Mutating an antibody Fv against a bacterial GAF domain-containing protein

The starting design was an antibody Fv of 225 residues, whose VH and VL loops sat on a largely helical patch of a bacterial GAF domain-containing protein. All structures and changes in binding described here came from computational prediction, and none was measured in the lab.

Target sequence: MNSAFENKLNGMLYSLLSWDQLAAFWTRLDTDAAWYLYAVGEAVPTQPASSEQVKTFVREIDLLLRRDHDESYCGIVYADDVNQPTFVKIYDPNNLGVSCGSSKVAILPGWVMSQVPPVDLKPLVVPASRKRWWQSLVGAQ

Starting design: VH: EVKLQESGGGLVQPGGSLKLSCATSGFTFSSYNMYWVRQTPEKRLEWVAYISKGSSLTYYPDTVKGRFTISRDNAKNTLYLQMSRLKSEDTAMYYCARANIQYGMDYWGQGTTVTVSS VL: DIVLTQSPSSLSASLGDTITITCHASQNVNNLLSWYQQKPGNIPKLLIYKASSLFTGVPSRFSGSGSGTGFTLTISSLQPEDIATYYCQQEFSFPVTFGGGTKLEIK

Residues are numbered sequentially along each chain, not by an antibody scheme, and binder residues carry the label VH or VL. In CDR-H2, VH Tyr50 lay against the target's Thr27, VH Tyr59 against Ala23 and Thr27, and VH Ser56 against Arg59, while VH Lys53 formed a salt bridge with Asp32. VH Ile101 in CDR-H3 rested on the target's Arg28 and Asp30.

VL Leu32 in CDR-L1 met the target's Arg28 and Asn83. In CDR-L3, the backbone of VL Glu91 hydrogen-bonded to Arg28, and VL Phe92 and VL Ser93 leaned on Gln21. VL Phe94 made a backbone-to-backbone hydrogen bond with the target's Asp20 and covered Asp20, Ala23, Ala24 and Thr27. This design served as the first running best.

Step 1. VH I101P, in CDR-H3, was predicted to be deleterious, and the running best stood. Isoleucine had packed against the target's Arg28 and Asp30, whereas proline only grazed Arg28. Proline's side chain closes back onto its own backbone, so it probably lacked the reach to cover both residues, and it may also have constrained the loop.

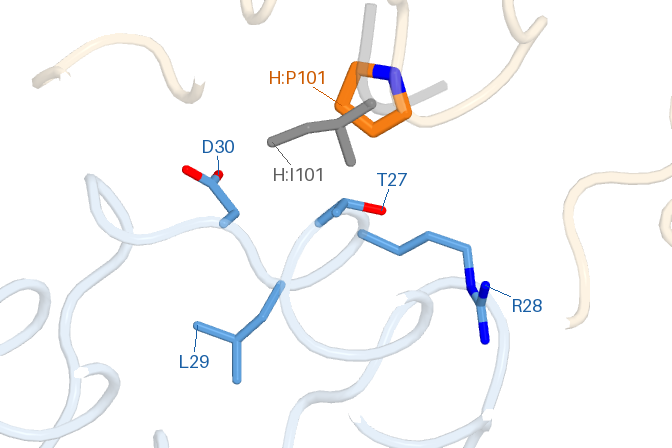
VH I101P beside the target's Thr27, Arg28, Leu29 and Asp30, with the old side chain in gray, the new one in orange and target residues in blue. Each close-up shows one of several predicted models, with close polar atoms joined by dashes; the description keeps to bonds found in a majority of the models.

Step 2. Together, VH K53R, VL L32F and VL F92R were predicted to be strongly deleterious and were dropped. The old residues had supplied the salt bridge to the target's Asp32, the packing on Arg28 and Asn83, and a contact with Gln21, respectively. The variant could not be placed on the target with confidence, so there were no new contacts to compare. An added positive charge near the target's Arg28 may have been unwelcome, but no single mutation could be blamed.

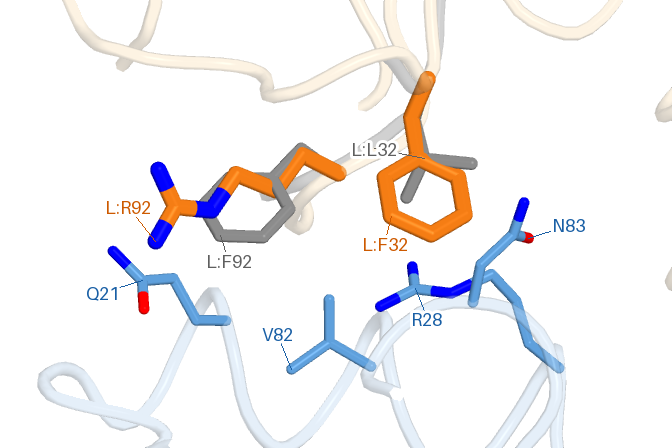
VL F92R and VL L32F laid onto the earlier design's pose, with the target's Gln21, Arg28, Val82 and Asn83.

Step 3. The combination of VH N33Q, VL N30D and VL E91D was predicted to be beneficial and became the running best. In CDR-H1, VH Asn33 had only brushed the target's Thr27, but glutamine, one methylene longer, hydrogen-bonded to its backbone. VL Asp30 stayed at the fringe, lightly touching the target's Val82 and now Asn83. VL Asp91 kept the bond to Arg28, which ran through the binder's backbone and so could survive a shorter side chain. The new hydrogen bond was a plausible source of the gain, although it was never tested alone.

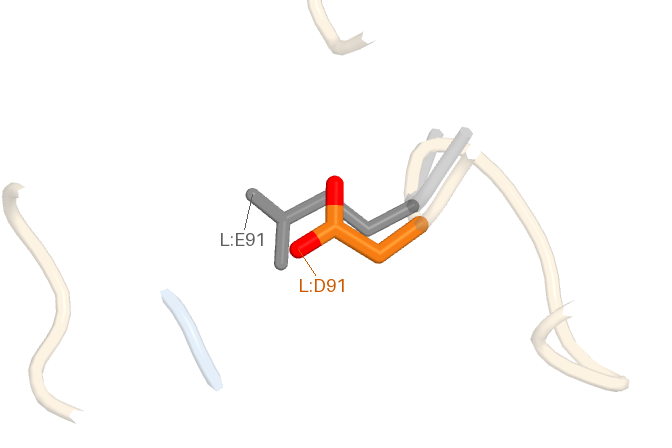
VL E91D, with no target residue close enough to be drawn.

Step 4. VH Y59N, VH I101V and VL F94D formed a set predicted to be strongly deleterious, and it was discarded. No reliable pose emerged. The two aromatic rings had covered the target's helix around Ala23 and Thr27, and the isoleucine had met Arg28 and Asp30. All three replacements were smaller, which probably removed too much contact surface at once. VL Asp94 would also have brought a negative charge close to the target's Asp20.

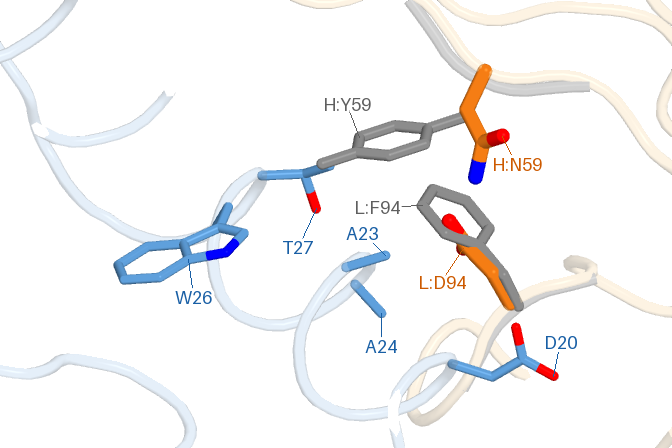
VL F94D and VH Y59N laid onto the earlier design's pose, with the target's Asp20, Ala23, Ala24, Trp26 and Thr27.

Step 5. With VL D30G, L32Y and F94L, the predicted effect was strongly deleterious, so the running best remained. The model was again unsure where the binder sat. VL Asp30 had contributed little direct contact, but VL Leu32 had packed on the target's Arg28 and Asn83, and VL Phe94 on the helix from Asp20 to Thr27. Tyrosine may have crowded the first site, or leucine may have fitted the second less well than a flat ring.

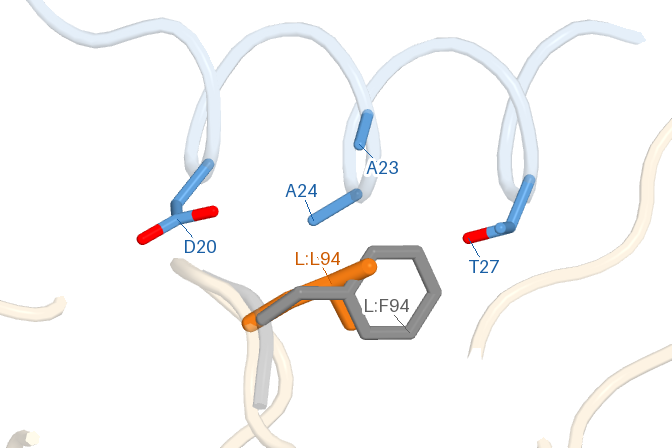
VL F94L with the target's Asp20, Ala23, Ala24 and Thr27.

Step 6. VL K50R, in CDR-L2, was predicted to be neutral and was not carried forward. Lysine had just reached the target's Gln84, and arginine, with the same charge and a broader tip, packed against it. The closer contact brought no clear gain, suggesting that this edge of the site mattered little.

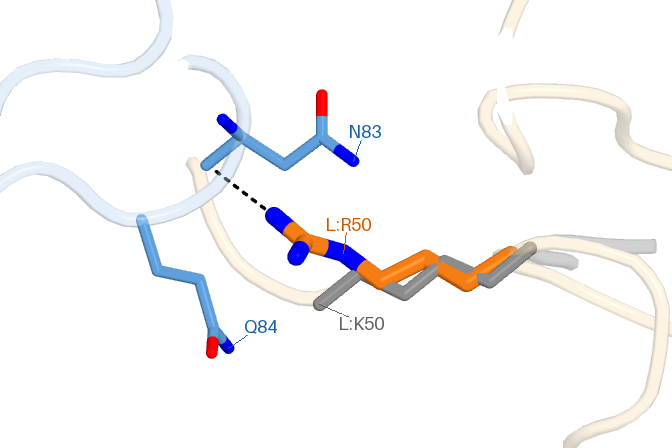
VL K50R with the target's Asn83 and Gln84.

Step 7. VH S56E, in CDR-H2, was predicted to be beneficial, making it the new running best. Serine had by then been only skimming the target's Lys55 and Arg59, while the longer glutamate packed against both. A negative side chain beside two positive ones probably added favorable electrostatics, though no salt bridge was seen. Because this mutation came alone, the gain could be assigned to it.

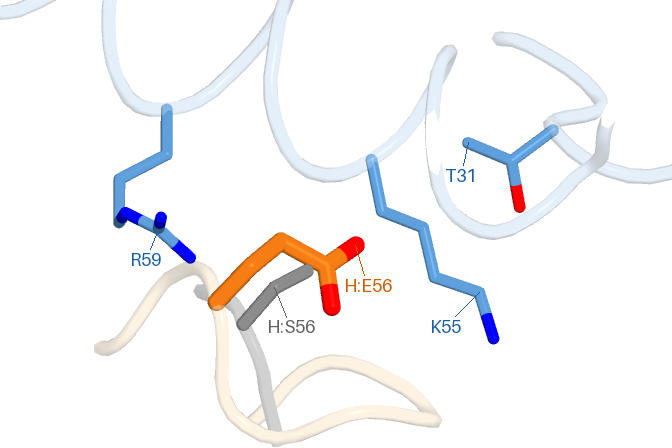
VH S56E with the target's Thr31, Lys55 and Arg59.

Step 8. Combining VH Q33R, Y50R and I101N was predicted to be strongly deleterious, and none was kept. VH Gln33 had hydrogen-bonded to the backbone of the target's Thr27, VH Tyr50 had packed on that threonine, and VH Ile101 had covered Arg28 and Asp30. The variant had no dependable pose. Two arginines could have been hard to bury so near the target's Arg28, and asparagine offered less nonpolar surface than isoleucine, but their effects could not be separated.

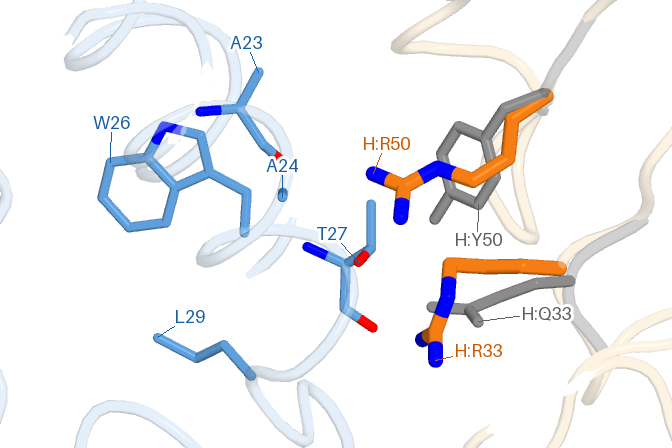
VH Q33R and VH Y50R laid onto the earlier design's pose, with the target's Ala23, Ala24, Trp26, Thr27 and Leu29.

Step 9. VH I101Y, VL K50N and VL F92W were jointly predicted to be deleterious, leaving the running best in place. VH Tyr101 retained the packing on the target's Arg28 and Asp30 and added a hydrogen bond to Asp30, which also gained a salt bridge from VH Lys53. VL Trp92 kept Gln21 and reached Val82. Only VL Asn50 lost anything, a faint touch on the target's Gln84. These contacts did not explain the result, a reminder that more interactions need not mean a better design.

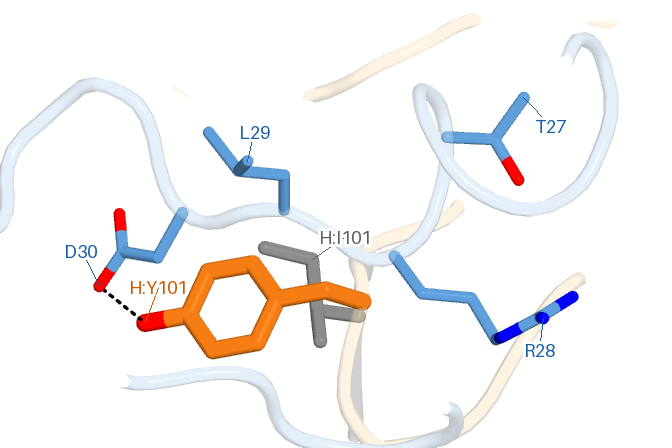
VH I101Y with the target's Thr27, Arg28, Leu29 and Asp30.

Step 10. For VL N31Q, L32R and D91S, the prediction was strongly deleterious, and the set was rejected. VL Asn31 had been hydrogen-bonding to the target's Asn83, VL Leu32 had packed on Arg28 and Asn83, and the VL Asp91 backbone had bonded to Arg28. The binder shifted its pose, and none of the new residues held a stable contact. Adding a positive charge and removing a negative one around the target's Arg28 may have made the original placement unfavorable.

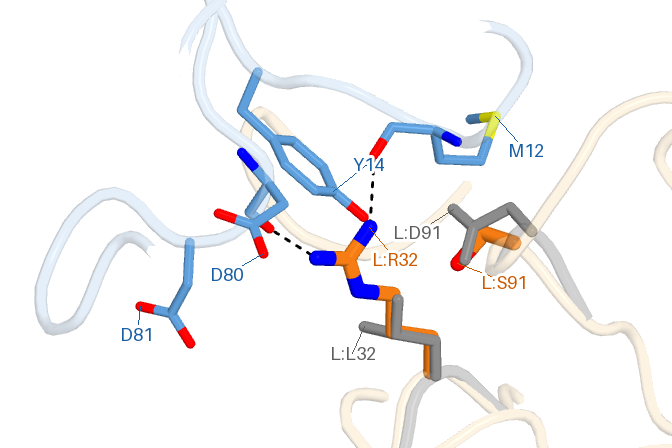
VL L32R and VL D91S, with the old binder laid onto the new pose and the target's Met12, Tyr14, Asp80 and Asp81 drawn.

Step 11. VH Y59W, VL N31G and VL F94H were predicted to be beneficial as a group and were carried into the running best. VH Tyr59 had been packing only on the target's Ala23, whereas the larger tryptophan also reached Asp62 and Arg66, bridging two helices. VL His94 preserved the backbone bond to the target's Asp20 and the packing on Ala23 and Ala24, gaining side-by-side contact with Asp20 while losing Thr27. VL Gly31 gave up the hydrogen bond to Asn83, which was evidently dispensable in this combination. The tryptophan's wider coverage may have helped, but the credit belonged to the set.

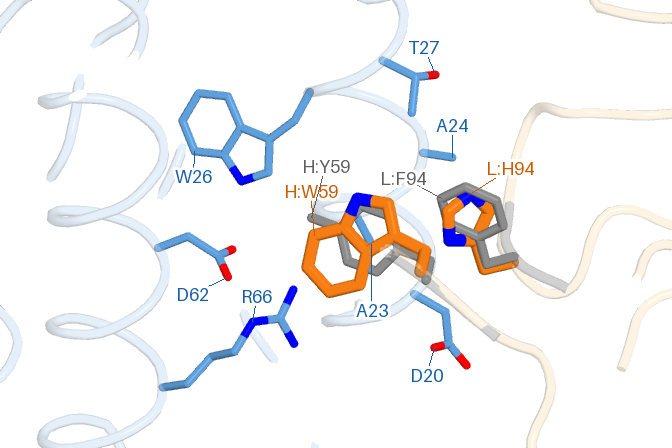
VL F94H and VH Y59W with the target's Asp20, Ala23, Ala24, Trp26, Thr27, Asp62 and Arg66.

Step 12. On its own, VH L57T in CDR-H2 was predicted to be deleterious, so leucine stayed. It had packed on the target's Trp26 and Val58, a small hydrophobic patch. Threonine made no lasting contact, most likely because it was too short and too polar to cover that surface.

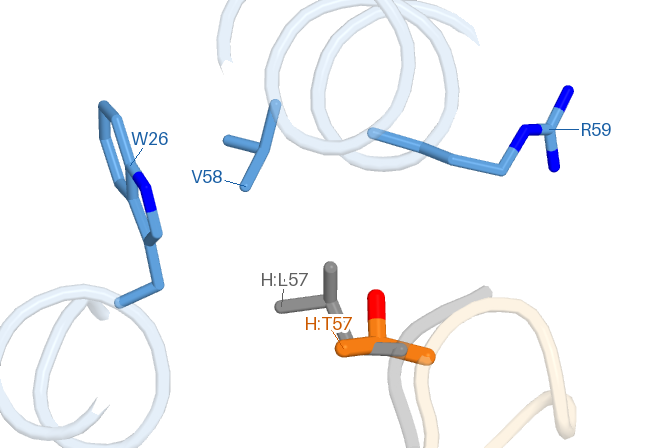
VH L57T with the target's Trp26, Val58 and Arg59.

Step 13. A deleterious effect was predicted for VH I101P with VL L32F and F92N, and the running best was unchanged. VH Pro101 packed on the target's Arg28 but lost Asp30, echoing step 1. VL Asn92 traded firm packing on Gln21 for glancing contacts with Gln21, Ala24 and Arg28. VL Phe32 kept Arg28 and Asn83 and added Val82, while VL Lys50 came to rest on Asn83. The losses apparently outweighed these additions. Since the pose survived, phenylalanine at VL 32 was unlikely to explain step 2 by itself.

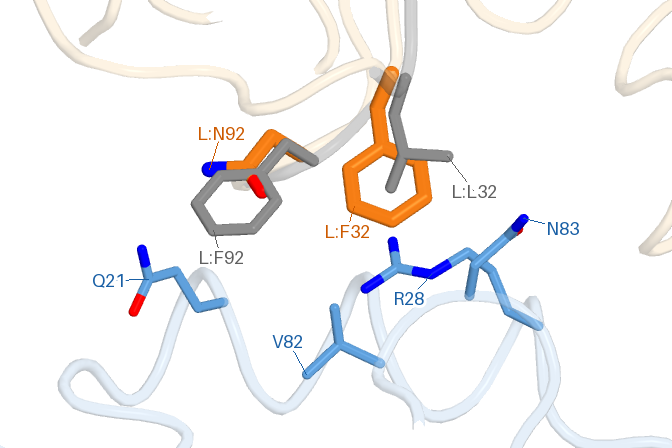
VL L32F and VL F92N with the target's Gln21, Arg28, Val82 and Asn83.

Step 14. VL S93R, in CDR-L3, was predicted to be deleterious and was set aside. Serine had packed on the target's Gln21, and arginine kept that contact and added Asp20, without forming a salt bridge. The contacts gave no clear reason for the decline, though confining a long, charged side chain may have carried a cost.

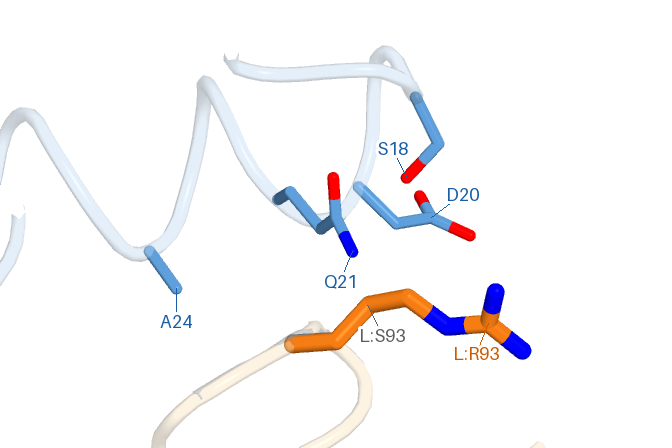
VL S93R with the target's Ser18, Asp20, Gln21 and Ala24.

The best design overall came from step 11. It carried VH N33Q, S56E and Y59W with VL N30D, N31G, E91D and F94H. It was predicted to bind far better than the starting design, with a confidently modelled interface.

Final design: VH: EVKLQESGGGLVQPGGSLKLSCATSGFTFSSYQMYWVRQTPEKRLEWVAYISKGSELTWYPDTVKGRFTISRDNAKNTLYLQMSRLKSEDTAMYYCARANIQYGMDYWGQGTTVTVSS VL: DIVLTQSPSSLSASLGDTITITCHASQNVDGLLSWYQQKPGNIPKLLIYKASSLFTGVPSRFSGSGSGTGFTLTISSLQPEDIATYYCQQDFSHPVTFGGGTKLEIK

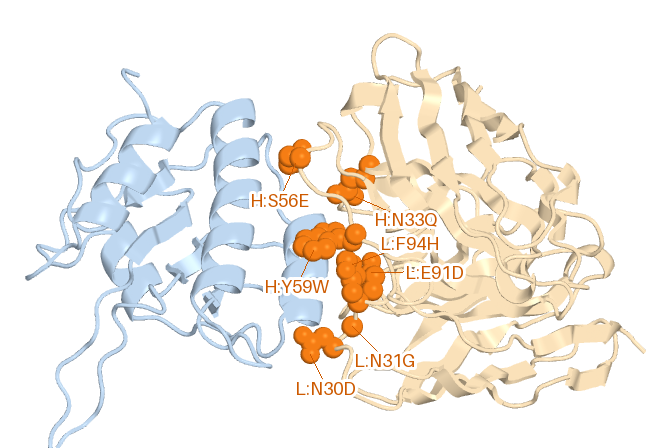
The whole final complex, with the target in pale blue, the binder in pale orange and side chains that differ from the start as orange spheres.

The predictions favored a binder that covered the target's helix from Asp20 to Arg28 and extended onto the helix bearing Lys55 to Arg66. Single mutations gave the clearest preferences: glutamate at VH 56 beside the target's Lys55 and Arg59, hydrophobic leucine at VH 57 on Trp26 and Val58, isoleucine over proline at VH 101 against Arg28 and Asp30, and small serine over arginine at VL 93 on Gln21.

Combined mutations more tentatively favored glutamine at VH 33 for the target's Thr27 backbone, a large aromatic at VH 59, and a flat ring at VL 94 over Ala23 and Ala24. The best design also retained VH Tyr50 on Thr27, the VH Lys53 salt bridge to Asp32, VL Leu32 on Arg28, VL Phe92 on Gln21, and the backbone hydrogen bonds from VL 91 and VL 94. The predictions disfavored shrinking the main packing residues, and every set that introduced arginine around the target's Thr27 and Arg28 fared badly. Extra contact at the rim, as with Gln84, offered no clear predicted benefit.